Mutating a helical minibinder against a Roseibacillus nucleoid-associated protein

The target is the nucleoid-associated protein GCM10007100_28140 from Roseibacillus, and the sequence used may be one domain of it.

Target sequence: MNIAKLMEQAKKLQEAQADLSSKTVEASDPSGKVTVVANGAGEIQSLTIDPAIVSADDTEFLQNLVMSTCNSALKEARESAAKDMAANLNIPGLG

The starting design is a 72-residue minibinder: SLPAEVRALVRGLKKNVRSLKQTRGEYRAAKAKIPDKGSADWKEKKRIIRAPEKFIRQHEKVIKGLEEYLAQ

Co-folded model of the target and the binder:
């Protein structure tokens, strides 16, 4: 396969991944005090924390809640991306 | 330069593969936790896993070709 064709196929794959990455998923903790938005490429787009749960006396609780919410958002975003790929994946020449 | 462009494409495709492998792993783990291997939920997870697996193979094929070009 010549190099020009390989580069075109690479660009098509990057475009397909970019389309999946433009989609976001929002996750919150059960109380709705931490909200994370993530994309299908595994990037966190935003993190929001309700000031009501911010306490200098208990930072471990906040840290655990934020980490848990981030992990949930990233997992949900990747699962959504996989469903979209399953429904619509079609890259010419790559079968 | 052309080799620099090719190297940039290889880096981008490899980044995509890492993300896709994470997605594949999450789906495999979720499928493994379903007790009824014939259920609709299990079958749906099995079907959905095929897409990231195919996408990974497509990426790896193109990466191999680009790296062979760079090795010349």
């Amino acid at each position: 396969m010549n190099i020009a064709k390989l580069m075109e196929q690479a660009k098509k794959l990057q475009e397909a991944q970019a389309d999946l990455s433009s989609k976001t998923v929002e996750a919150s903790d059960p109380s709705g005090k931490v909200t994370v938005v993530a994309n299908g490429a595994g990037e966190i787009q935003s993190l929001t924390i309700d000031p009501a749960i911010v306490s200098a006396d208990d930072t471990e609780f906040l840290q655990n809640l934020v980490m848990s919410t981030c992990n949930s958002a990233l997992k949900e975003a990747r699962e959504s991306a996989a469903k979209d790929m399953a429904a619509n994946l079609n890259i010419p020449g790559l079968g | 330069s052309l080799p620099a462009e090719v190297r940039a494409l290889v880096r981008g495709l490899k980044k995509n593969v890492r993300s896709l492998k994470q997605t594949r792993g999450e789906y495999r783990a979720a499928k493994a936790k379903i007790p009824d291997k014939g259920s609709a939920d299990w079958k749906e997870k099995k079907r959905i896993i095929r897409a990231p697996e195919k996408f990974i193979r497509q990426h790896e094929k193109v990466i191999k070709g680009l790296e062979e070009y760079l090795a010349q």

The site comprises two helical stretches of the target and its C-terminal tail. The stretch near the N terminus presents I3, L6, M7, A10, L13, A16 and Q17. The later one presents R78, E79, A82, K83, M85, A86 and L89, and the tail adds L94 and G95. Helices 1 and 2 of the binder lie against this surface.

All structures and changes in binding described here come from computation, not from laboratory measurement. Each trial mutates the incumbent, the best design so far, and is compared with it. Mutations always refer to the binder.

Trial 1. L9Y, Q22F and Y27F, all in helix 1, together rank better than the starting design. Binder L9 lies against target M7 and A10, and the longer tyrosine also reaches K11 and Q14. Binder F27 keeps the tyrosine's contacts with target E79 and A82 and adds R78, which residue 22 only grazes before and after. Aromatic rings can cover the aliphatic parts of long polar side chains, which may explain the gain, though no single mutation can be credited. This variant becomes the incumbent.

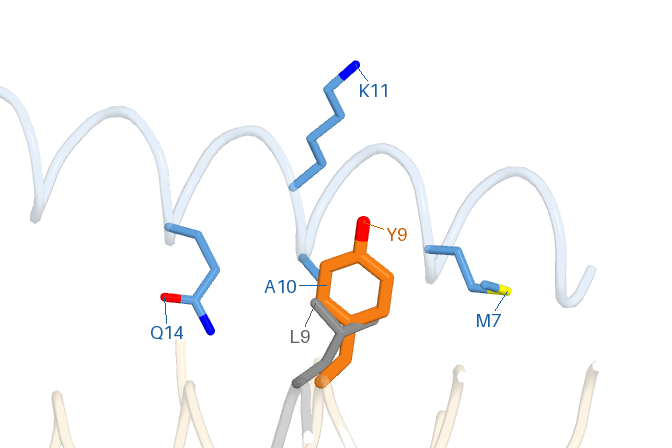
L9Y beside target M7, A10, K11 and Q14, with the old side chain in gray, the new one in orange and target residues in blue. Only one of the repeated predictions is pictured each time, with dashes for its possible hydrogen bonds; the description keeps to bonds found in a majority of the models.

Trial 2. F55N, in helix 2, is predicted to be neutral. The phenylalanine spans target L13, A16, M85 and L89, whereas the small, polar asparagine retains only M85 and L89. Binder K54 gains a hydrogen bond to the backbone of target L89, which may offset the lost packing. The incumbent keeps F55.

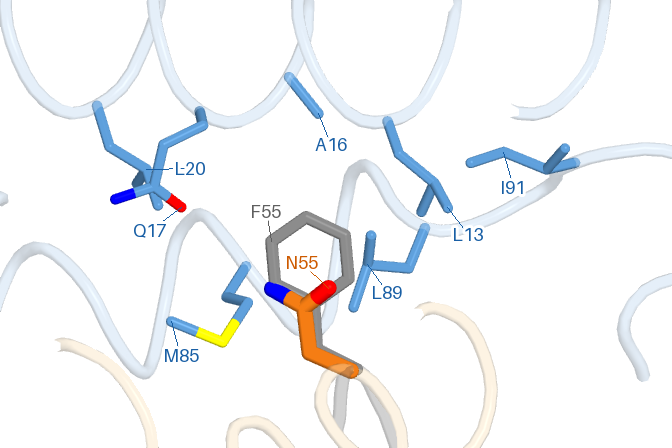
F55N with target L13, A16, M85, L89 and nearby residues.

Trial 3. With L2I, E5T and A51E, the design ranks about the same. At the start of helix 1, binder I2 loosens its hold on target M7 while T5 moves into contact, perhaps an even exchange. In helix 2, glutamate meets target M85 and A86 just as alanine does, possibly through its methylene groups. None of these mutations is kept.

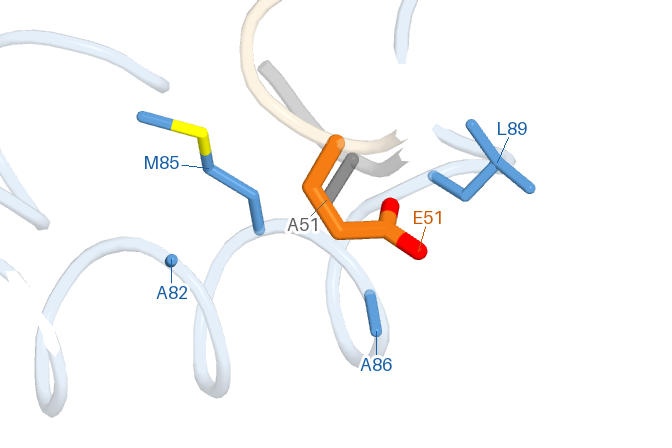
A51E with target A82, M85, A86 and L89.

Trial 4. Combining Y9A, F55L and L66K gives a far lower predicted affinity. The complex cannot be modelled with confidence, so only the old contacts offer clues. Alanine removes the ring covering target M7, A10, K11 and Q14, leucine shrinks the side chain between target L13 and M85, and lysine brings a charge toward target L6. Since position 55 tolerates asparagine, the other two mutations are the likelier causes.

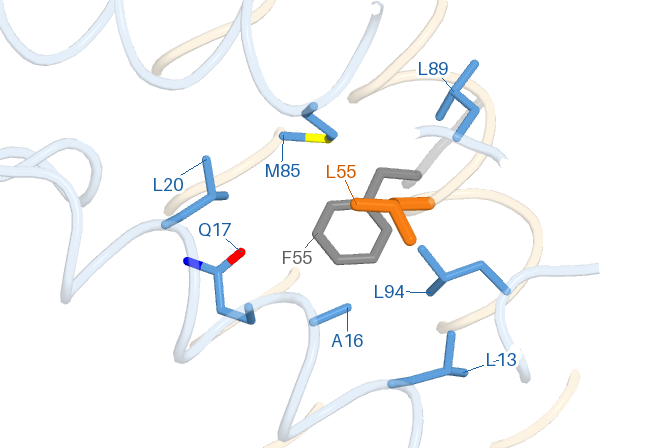
F55L with target L13, A16, M85, L89 and nearby residues.

Trial 5. E26D, A51L and H59V together rank lower. Binder D26 keeps the salt bridge to target R78 but loses the longer glutamate's packing against it. Binder L51 trades target M85 for L89, and V59 still meets target L13. Elsewhere, binder L13, F55 and K61 lose contact with target L13, A16 and L94, respectively. The cost may lie in this general loosening, and the incumbent stands.

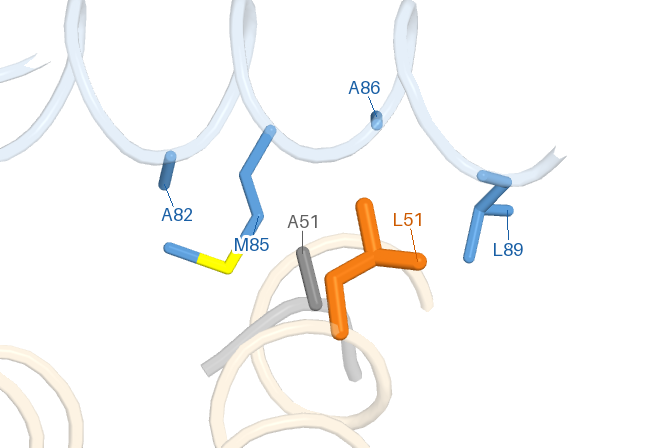
A51L with target A82, M85, A86 and L89.

Trial 6. L66V, late in helix 2, leaves predicted affinity essentially unchanged. Valine is shorter than leucine but still nonpolar, and it still rests on target L6. Binder L2 and V6 lose contact with target M7 and I3, and the salt bridge from binder E26 to target R78 disappears, all without evident cost. The incumbent retains L66.

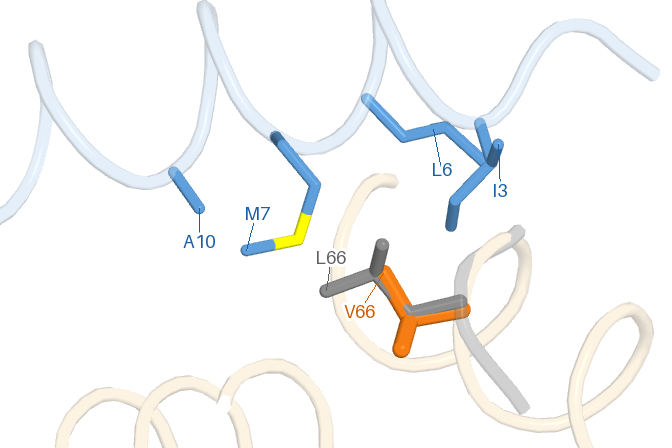
L66V with target I3, L6, M7 and A10.

Trial 7. L66A also ranks level with the incumbent. Alanine scarcely reaches target L6, and binder E26 again loses its salt bridge. Neither that ion pair nor a large side chain at position 66 appears essential. The mutation is not adopted.

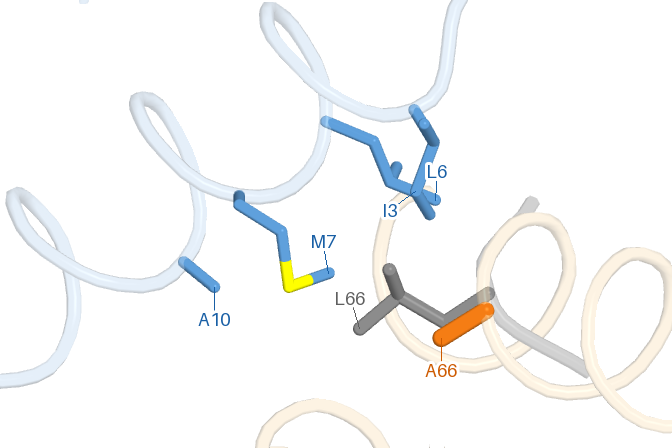
L66A with target I3, L6, M7 and A10.

Trial 8. The combination of L13V, A51E and F55N is predicted to impair binding. In helix 1, binder L13 contacts target A10, L13 and Q14, but valine reaches only A10. Binder N55 now merely brushes target L13, M85 and L89. F55N is neutral alone and A51E is tolerated in trial 3, so either the valine or the combination is probably responsible. Shrinking positions 13 and 55 together may leave target L13 poorly covered.

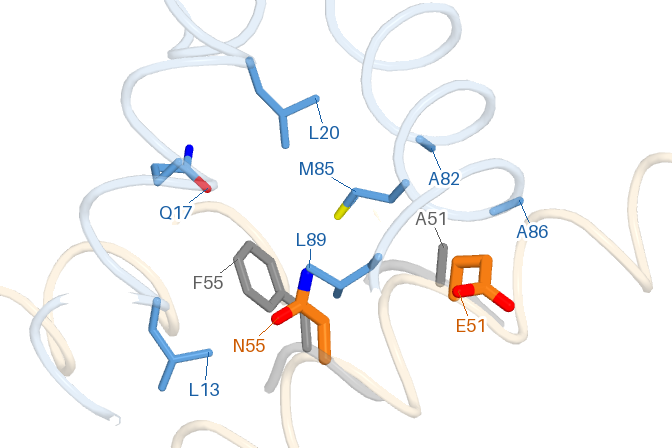
F55N and A51E with target L13, A82, M85, A86, L89 and nearby residues.

Trial 9. E44Q makes no appreciable difference to the ranking. This helix 2 residue sits at the rim of the interface, where glutamate and glutamine alike make only glancing contact with target K83. The negative charge seems to contribute little, and the incumbent is unchanged.

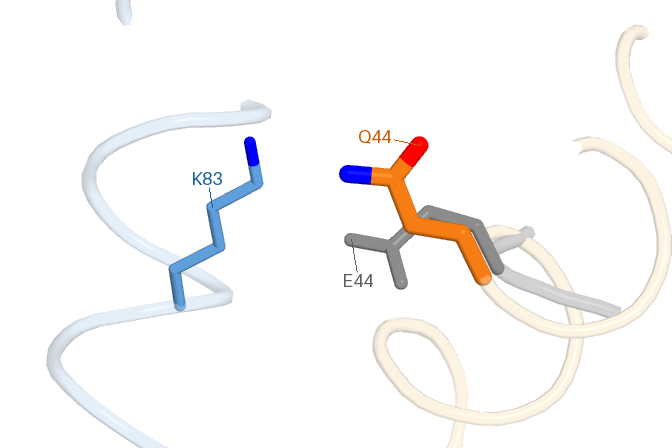
E44Q beside target K83.

Trial 10. L13N, N16Q and E26Q, all in helix 1, are jointly predicted to be neutral. Binder N13 gives up target A10 and L13 but keeps Q14. Binder Q16 retains its contact with target Q17 and adds hydrogen bonds to Q17 and the backbone of Q14. Binder Q26 leaves target R78 to hydrogen bond with the backbone of K75, while binder S19 forms hydrogen bonds to R78. These polar contacts plausibly compensate for the lost packing and salt bridge, but the set is not carried forward.

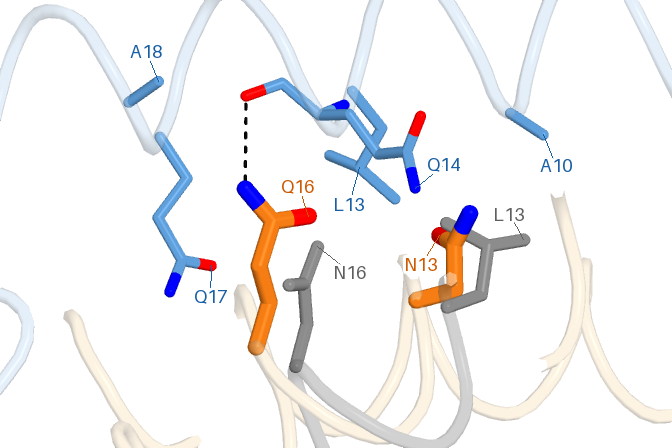
N16Q and L13N with target A10, L13, Q14, Q17 and A18.

Trial 11. A variant carrying N16H, V62M and Y69V ranks far worse. Binder H16 and V69 keep their predecessors' partners, target Q17 and I3. The clearest change is in helix 2, where binder V62 fits against target A10, L13 and L94 but methionine meets L6, Q9 and A10. Binder V6, L13 and F55 also lose contacts. The longer side chain may push the helices out of alignment, although its effect is not isolated.

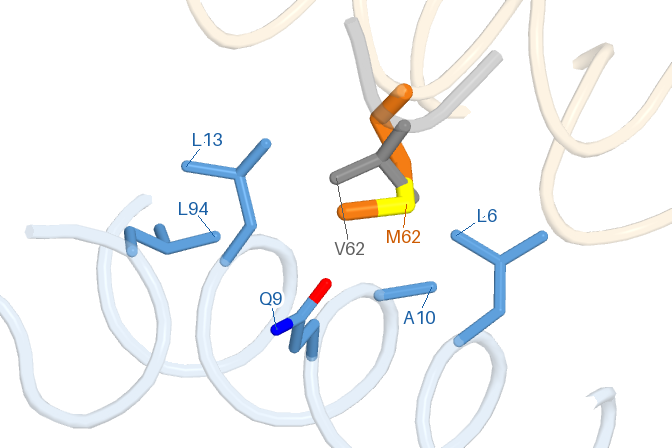
V62M with target L6, Q9, A10, L13 and L94.

Trial 12. N16H, E44R and V62R together are predicted to be strongly deleterious. No reliable binding arrangement emerges. Arginine at 62 would put a long, charged group into the nonpolar patch of target A10, L13 and L94, and arginine at 44 could repel target K83. Crowding at 62 would explain both this trial and the previous one, but both include N16H, so the histidine remains a suspect.

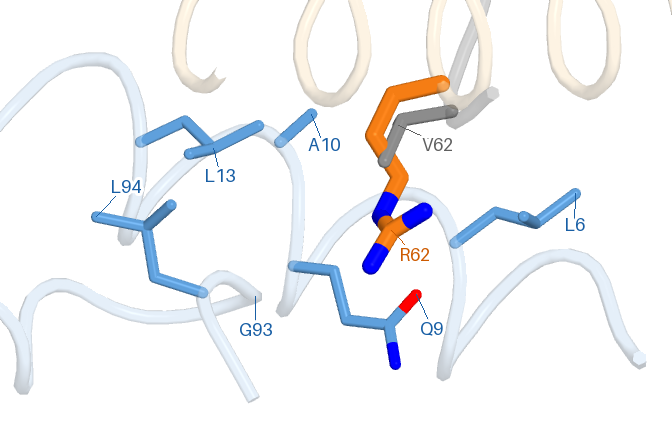
V62R with target L6, Q9, A10, L13, G93 and L94.

Trial 13. With A51I, predicted affinity stays about level. Isoleucine keeps target M85 and exchanges A86 for A82, while binder Q58 gains a hydrogen bond to the backbone of target L89. Position 51 appears to have room for a larger side chain without profiting from it, and the incumbent keeps alanine.

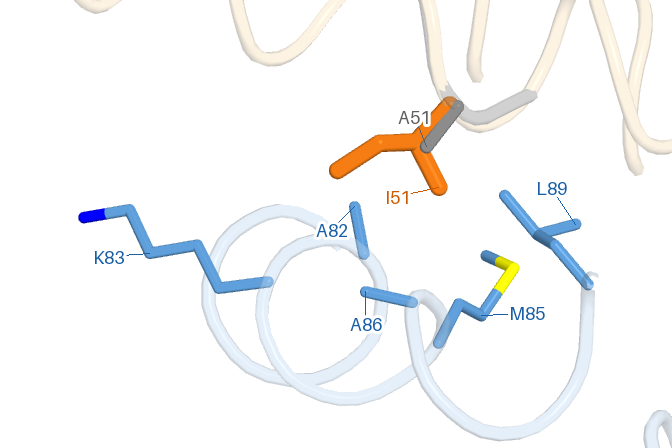
A51I with target A82, K83, M85, A86 and L89.

Trial 14. L20V, E26Y and L66D rank far lower as a set. Binder V20 still meets target M85, and Y26 lies against target K75 and R78 without the salt bridge. Binder D66 only skims target I3, L6 and A10, while binder Q58, K61 and V62 all release target L94. Losing the salt bridge or shrinking residue 66 is tolerated in earlier trials, so the likelier problem is a carboxylate facing a surface that cannot replace its surrounding water.

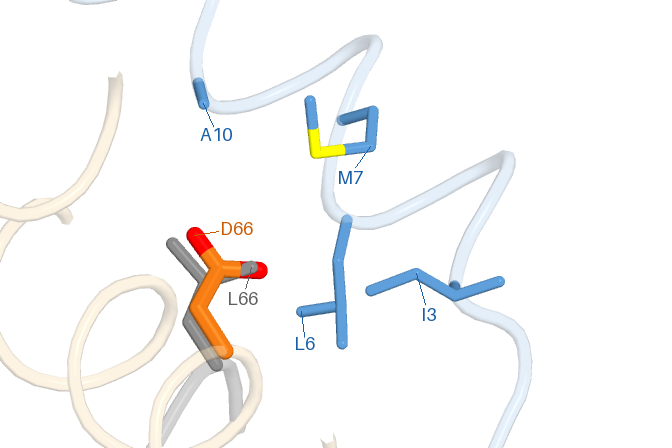
L66D with target I3, L6, M7 and A10.

Trial 15. Introducing G12I, E26N and L66K is predicted to impair binding severely. The model finds no dependable placement for the binder. Isoleucine adds bulk where binder G12 just reaches target Q14, and asparagine removes the charge paired with target R78. Lysine again faces target L6. Every variant with a charge at 66 fares very poorly, which suggests an intolerance, though each carries other mutations too.

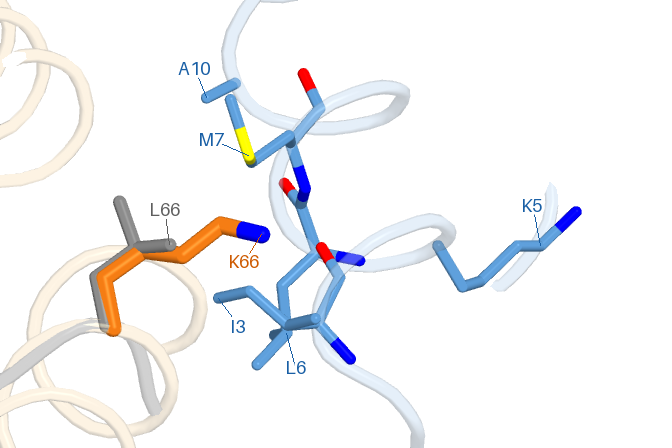
L66K, with the variant overlaid on the earlier design's pose, beside target I3, K5, L6, M7 and A10.

Trial 16. For V6T, L13K and Q58E, predicted affinity is far lower. Binder T6 has no stable target contact, whereas valine packs against target I3 and M7. Binder K13 only grazes target A10 and Q14, and binder Y9 loses target K11 and Q14. In helix 2, binder E58 meets target L13 and L94 but lacks the glutamine's hydrogen bond to the L94 backbone. Helix 1 appears to loosen, perhaps because a hydroxyl and a charge now interrupt its nonpolar face.

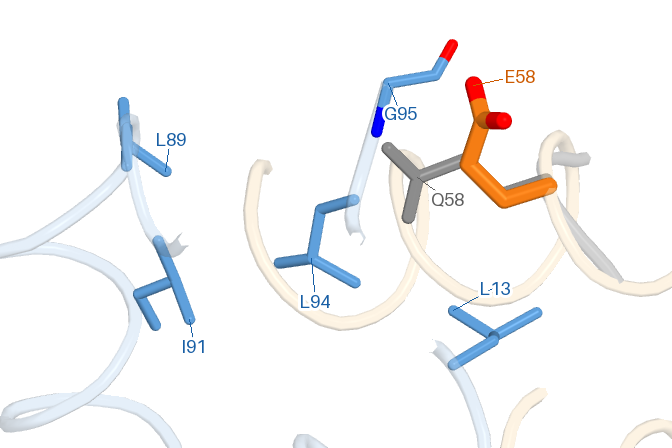
Q58E with target L13, L89, I91, L94 and G95.

Trial 17. P52L, in helix 2, is predicted to improve binding. Both proline and leucine contact target M85. Nearby, binder I48 gains target A82 and A86, and binder A51 gains target L89, while binder L20, T23 and Q58 lose target M85, R78 and L94, respectively. Proline lacks the backbone NH needed for helical hydrogen bonding, so leucine may let helix 2 settle more closely against the target. This variant becomes the incumbent.

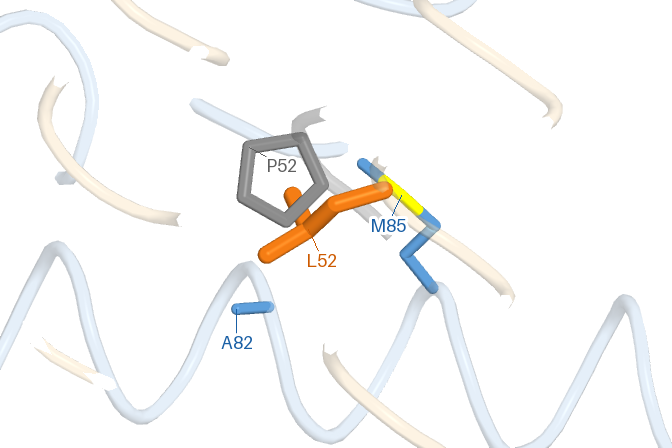
P52L beside target A82 and M85.

The best design overall carries L9Y, Q22F, Y27F and P52L. It ranks far better than the starting design, and its interface is predicted with confidence.

Final sequence: SLPAEVRAYVRGLKKNVRSLKFTRGEFRAAKAKIPDKGSADWKEKKRIIRALEKFIRQHEKVIKGLEEYLAQ

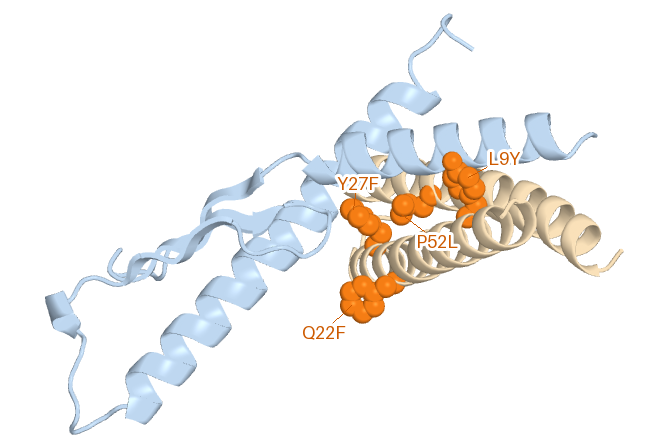
The whole final complex, with the target in pale blue, the binder in pale orange and side chains that differ from the start as orange spheres.

Against this target, the predictions favor a largely nonpolar face covering both helical stretches. On the N-terminal stretch, they favor an aromatic at binder position 9 over target M7, A10, K11 and Q14, supported by aliphatic residues at 6 and 13 and a compact valine at 62 against target A10 and L13. Binder L66 and Y69 cover target L6 and I3, although 66 can shrink to alanine.

On the later stretch, the predictions favor leucine over proline at binder position 52, against target M85, with binder I48 and A51 alongside. Phenylalanines at 22 and 27 meet target R78, E79 and A82, though their benefit is seen only together with Y9. Binder F55 bridges both stretches, yet tolerates asparagine when changed alone. Position 51 accepts several side chains, and neither the charge at 44 nor the salt bridge from 26 appears necessary.

The predictions disfavor charge at binder position 66, long side chains at 62, polar or charged replacements at 6 and 13 without compensating hydrogen bonds, and shrinking 13 and 55 together. Each warning rests on combined mutations, so it is less certain than the predicted benefit of P52L.